# Fitting a minibinder to a polyketide cyclase/dehydrase

A binder must displace water from its target and offer something in return: a matching shape for nonpolar groups, and new partners for polar ones. The site on this polyketide cyclase/dehydrase from Mycobacteriales poses both problems across a surface of helices, strands and loops. All structures and outcomes here are computed predictions, with no binding measurements behind them.

Target sequence: MPSVTYTTTASPAKVWSILSNGWLYSSWVVGASRIRSVDETWPQAGSRIHHSVGTWPLLLDDITVSRESSAGSLILTAHASPVGKARIELTIEKHEHGAQVTMAEHAESLWMRWIPDSAQHVAMAPRLRECLRRLTLLAENGAH

The starting minibinder, 64 residues long: SLEDIIFLASVFADKLRQNPGNKELGDVARDVADHVEDYMRRYGVDSPALRRYAQTFRDYHNRV

The two are predicted to dock like this:
């Protein structure tokens, strides 16, 4: 399972506040665009974000679903082309004066099961790093 | 990115070569060919490499 870890000076609670605000999803998730709606219960299990993927005029509608959420942990199901559907796990831990955030992607597409984890990591890790870079910057700069 | 998709396609092609005549993998190969072609259509991508991989995957499916 490809995973990436970043540290940030932002508190665990601040990072969580960004994750729990579904309207910010496209601001940190690479590939996600235009948020069309967010369920009032986001990020509770079963809640959804309706958004677009791609760039205008080639926008496609998509849905991201929260599968589990608890303090410091969020598990989503989303489309992560080229790999298709993926389970995305975010964990937040207190670290020194801030937080450590891990983002892991488990491809659920049948064809990805035939690809070694090392090759998956090479292909997916840059996107995961960019997502975490954006997320930690949002948390550090304070959507205050 | 396109480079990452081409890389993953090349790894999958190697798996097909290592496993001739596998019916389950044949179904997967067809699904991958569909996915690659759909990606190119949806994002306006023209990649001879991806087209060749998609054809390779369809040929594998047709053989099993």
């Amino acid at each position: 399972m490809p995973s990436v870890t970043y540290t940030t000076t932002a508190s665990p609670a601040k990072v969580w506040s960004i994750l729990s605000n579904g309207w910010l999803y496209s601001s940190w998730v690479v590939g996600a665009s235009r948020i069309r709606s967010v369920d009032e219960t986001w990020p509770q299990a079963g809640s959804r974000i309706h958004h677009s993927v791609g760039t205008w005029p080639l926008l496609l509608d998509d849905i991201t679903v929260s599968r589990e959420s608890s303090a410091g942990s969020l598990i989503l199901t989303a489309h992560a082309s080229p790999v298709g559907k993926a389970r995305i796990e975010l964990t937040i831990e207190k670290h020194e004066h801030g937080a450590q955030v891990t983002m892991a992607e488990h491809a659920e597409s049948l064809w990805m099961r035939w690809i070694p984890d090392s090759a998956q990591h090479v292909a997916m890790a840059p996107r995961l790093r960019e997502c975490l870079r954006r997320l930690t910057l949002l948390a550090e700069n304070g959507a205050h | 990115s396109l480079e990452d998709i081409i890389f993953l396609a090349s790894v999958f092609a190697d798996k097909l070569r290592q496993n001739p005549g596998n019916k389950e993998l044949g179904d997967v190969a067809r699904d991958v060919a569909d996915h690659v072609e759909d990606y190119m259509r949806r994002y306006g991508v023209d990649s001879p490499a991806l087209r060749r991989y998609a054809q390779t995957f369809r040929d594998y499916h047709n053989r099993v």

Each variant makes one edit to the current lead, the best design so far, and is compared with it.

## 1. D4A

D4 lies in the binder's first helix, and its contacts are unknown because the starting design cannot be placed reliably on the target. The D4A variant is predicted to perform far better and becomes the current lead. A4 rests against target A123, suggesting that a methyl group suits a spot where a carboxylate would be costly to bury.

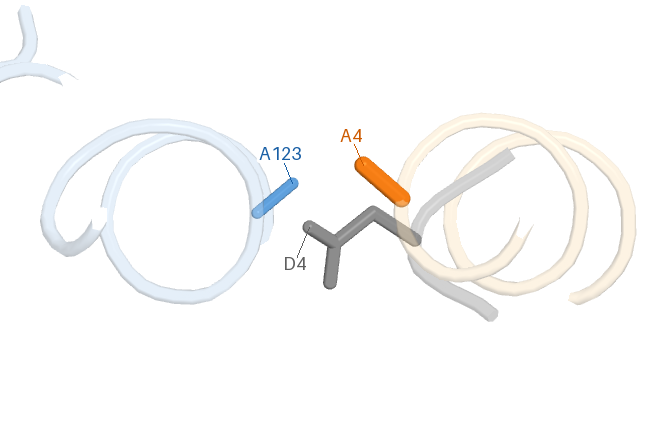
D4A beside target A123, with the old side chain in gray, the new one in orange and target residues in blue. Dashes in these pictures mark polar contacts in a single prediction; the text goes by what most predictions agree on, which may be fewer bonds.

## 2. S1R

The binder's N-terminal S1 grazes target S81 and P82. The S1R edit decreases predicted affinity and is dropped. Arginine hydrogen-bonds to the S81 backbone, and binder V36 and Y39 gain packing, but binder H35 loses its hydrogen bond to the P82 backbone. The exchange may be a poor one.

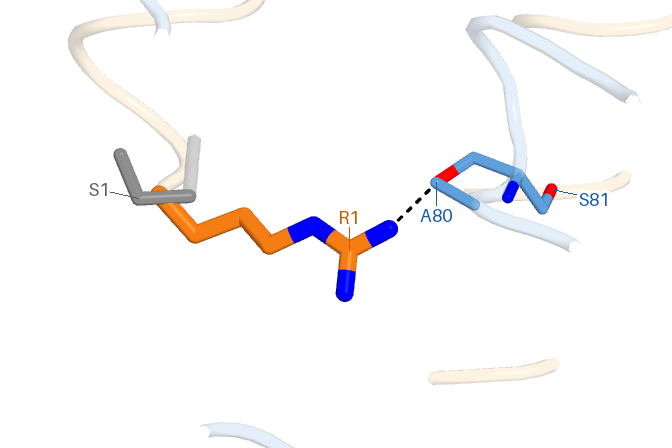
S1R near target A80 and S81.

## 3. L8F

Binder L8, in the first helix, sits against target W111, M112 and A123. With L8F, predicted engagement fades sharply. The ring reaches more target residues, yet binder A4, F7 and V11 lose their contacts with target A123, V122 and A119, respectively. Its bulk probably props the helix away.

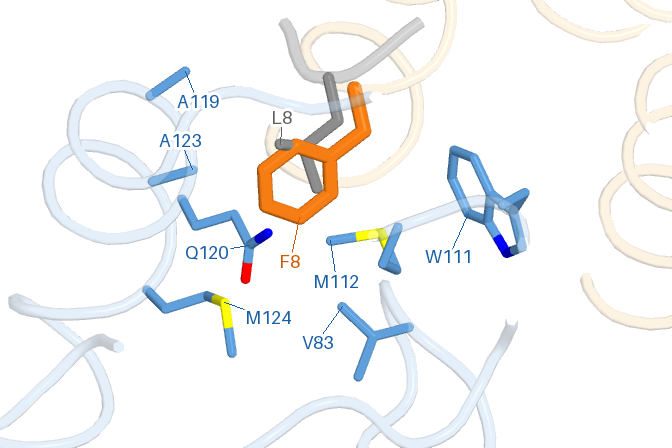
L8F among target residues including W111, M112 and A123.

## 4. H35I

In the binder's second helix, H35 hydrogen-bonds to the backbone of target P82. The H35I variant is predicted to perform on par with the current lead, which keeps H35. Isoleucine leans on target W111, so nonpolar contact may offset the missing bond.

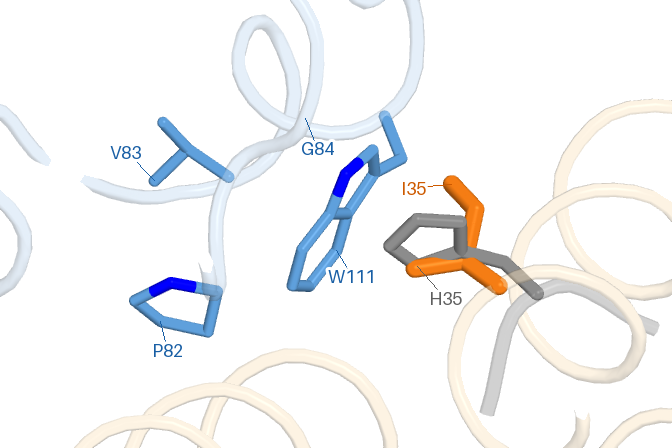
H35I with target P82, V83, G84 and W111.

## 5. Y39T

One turn along the binder, Y39 brushes target S81. The Y39T edit leaves predicted affinity about the same and is not kept. Threonine makes no lasting contact, which suggests that the ring contributes little in this design.

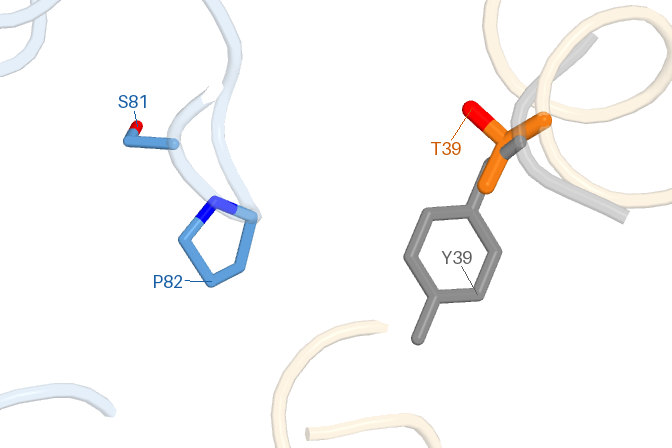
Y39T near target S81 and P82.

## 6. K15F

K15, in the binder's first helix, lies against target W114. The K15F variant's modelled engagement falls steeply, and no reliable bound arrangement emerges. Lysine can offer an indole both a hydrocarbon stem and a positive charge, a pairing that phenylalanine may be unable to replace.

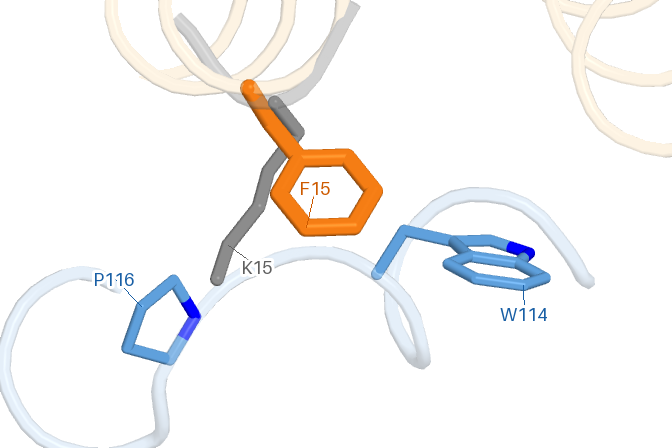
K15F with target W114 and P116.

## 7. F12W

Binder F12, also in the first helix, nestles against target W111, W114 and I115. The F12W variant is predicted to perform far worse than the current lead. Tryptophan keeps those partners, but binder L8 loses contact with W111, possibly crowded out by the larger ring.

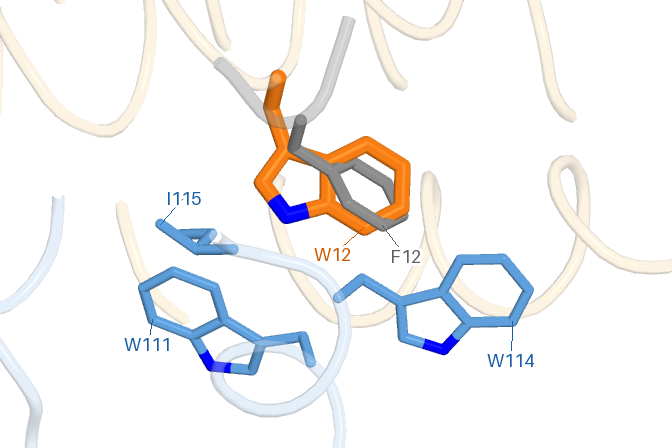
F12W with target W111, W114 and I115.

## 8. K15M

This edit puts methionine in place of binder K15, the lysine beside target W114. It decreases predicted affinity. Methionine still touches W114, so the contacts alone do not explain the loss. Both replacements for lysine are neutral, hinting that its charge matters.

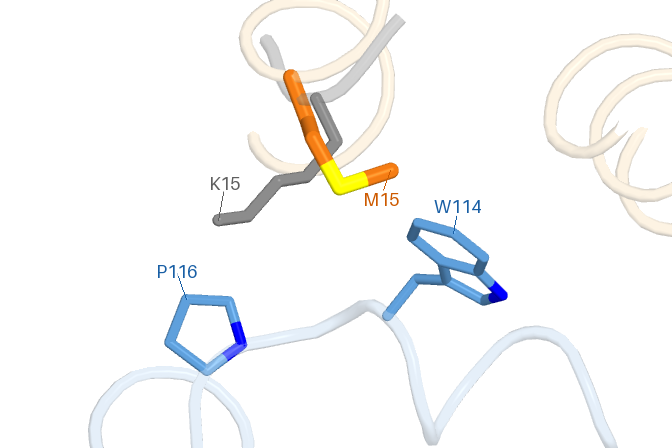
K15M with target W114 and P116.

## 9. N22Y

N22, in the loop between the binder's first two helices, has no persistent target contact. With N22Y, computed engagement weakens greatly. Tyrosine does reach target W114, and that added contact leaves the result unexplained. The loop may depend on asparagine for its shape.

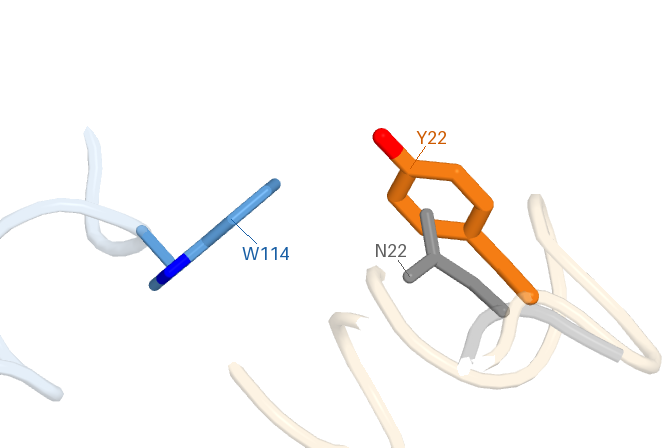
N22Y beside target W114.

## 10. Y43F

Y43, in the binder's second helix, lightly touches target V53, L58 and S81. The Y43F variant is predicted to perform about as well as the current lead and is not adopted. Phenylalanine settles against target V53 and L60, apparently for little net gain.

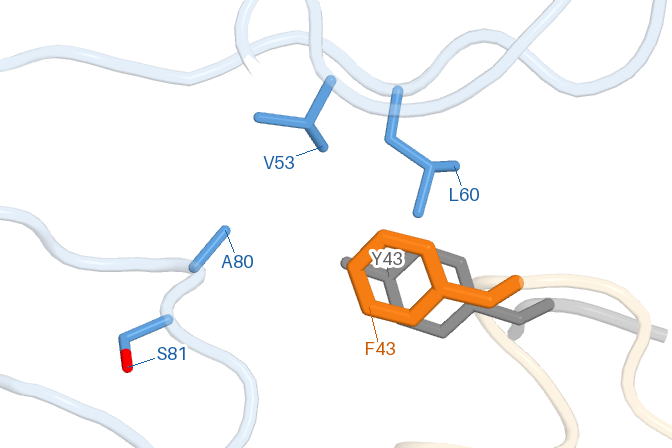
Y43F with target V53, L60, A80 and S81.

## 11. Y39R

Arginine here replaces binder Y39, which only skims target S81. The edit greatly decreases predicted affinity. R39 hydrogen-bonds to the backbone of target A80, but one bond may not repay the cost of stripping water from a charged group. A position that tolerates threonine can still be selective.

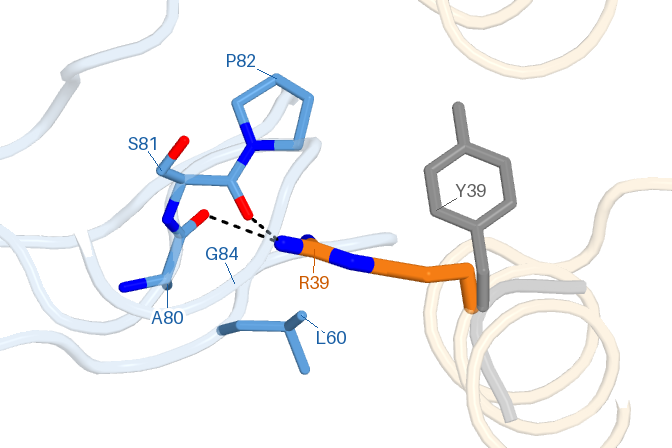
Y39R among target residues including L60, A80 and S81.

## 12. Y43V

Valine removes the ring of binder Y43, with its faint contacts to target V53, L58 and S81. Predicted engagement remains about steady, and the current lead stands. V43 has no regular target partner, which again suggests that this position is peripheral.

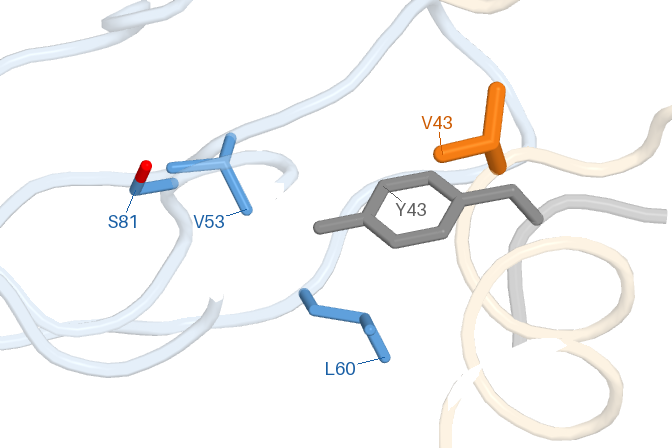
Y43V near target V53, L60 and S81.

## 13. I5L

I5, in the binder's first helix, rests on target P82. The I5L variant is predicted to perform better and becomes the current lead, carrying D4A with it. Leucine keeps P82 and adds target W111. Moving the branch one carbon outward probably lets the same volume bridge both residues.

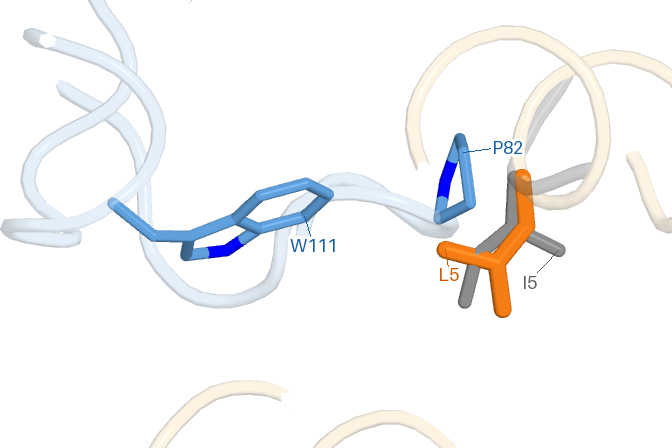
I5L with target P82 and W111.

## 14. L5Q

Glutamine now replaces the binder leucine that spans target P82 and W111. The L5Q edit sharply lowers predicted affinity, so leucine stays. Q5 touches P82 and hydrogen-bonds to its backbone but gives up W111, while binder Y39 loses a contact with P82. The polar bond seems a poor substitute for the nonpolar bridge.

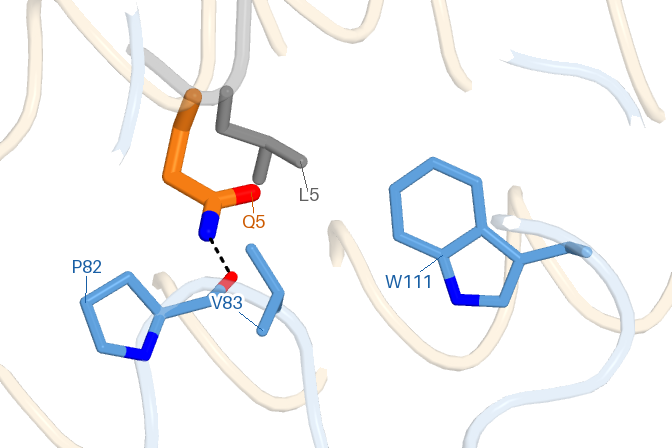
L5Q with target P82, V83 and W111.

## 15. V32A

V32, in the binder's second helix, presses on target W111. The V32A variant's predicted engagement intensifies, making it the current lead. Alanine still touches W111. Binder L8 now reaches target I115, binder V28 meets target W114, and binder D31 hydrogen-bonds to the backbone of target L110. The smaller side chain likely lets the surfaces close together.

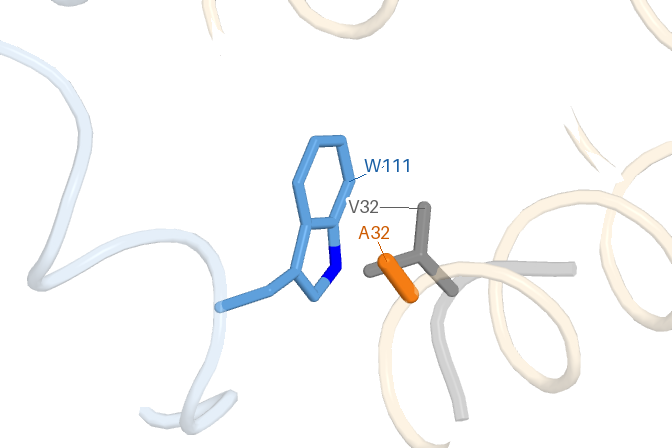
V32A beside target W111.

## 16. F12I

Isoleucine takes the place of binder F12, whose ring meets target W111, W114 and I115. The variant is predicted to perform worse than the current lead. All three contacts persist, but binder H35 loses a hydrogen bond to W111. Since both a larger and a smaller residue disturb other contacts with W111, phenylalanine may help seat that ring.

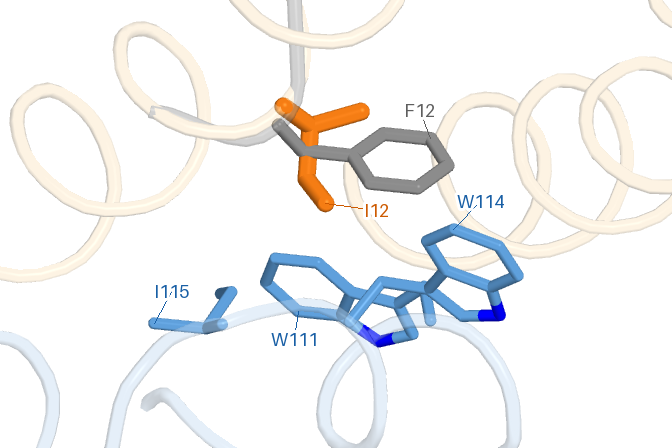
F12I with target W111, W114 and I115.

## What this target wants from a binder

The best design overall is D4A+I5L+V32A, predicted to bind far better than the start through a confidently modelled interface.

Its sequence: SLEALIFLASVFADKLRQNPGNKELGDVARDAADHVEDYMRRYGVDSPALRRYAQTFRDYHNRV

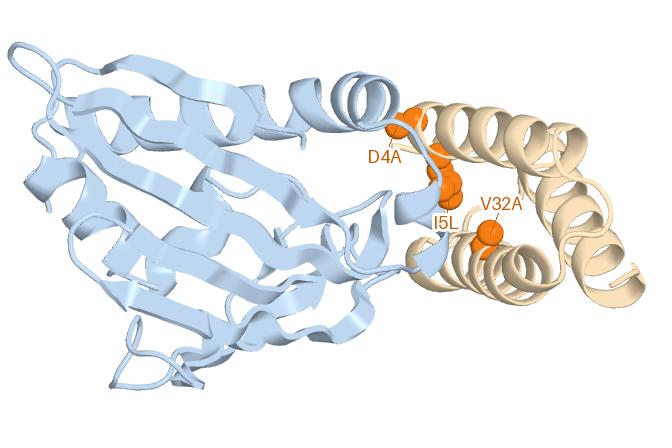
The final complex, with the target in pale blue, the binder in pale orange and side chains that differ from the start as orange spheres.

The predictions favor a closely fitted nonpolar face around target W111 and W114, extending to P82 and A123. On the binder, this means small alanines at 4 and 32, leucines at 5 and 8, and phenylalanine at 12. Lysine is preferred at 15, beside target W114. Binder D31 and H35 add hydrogen bonds, though isoleucine is tolerated at 35 in an earlier lead. Binder R42 forms a salt bridge with target D62, whose value no variant tests.

The predictions disfavor extra bulk at binder positions 8 and 12, isoleucine at 12, glutamine at 5, tyrosine at 22, and arginine at 1 or 39. Position 43 accepts either phenylalanine or valine. An added contact is no guarantee of improvement, so each side chain is best judged by what it lets the rest of the interface do.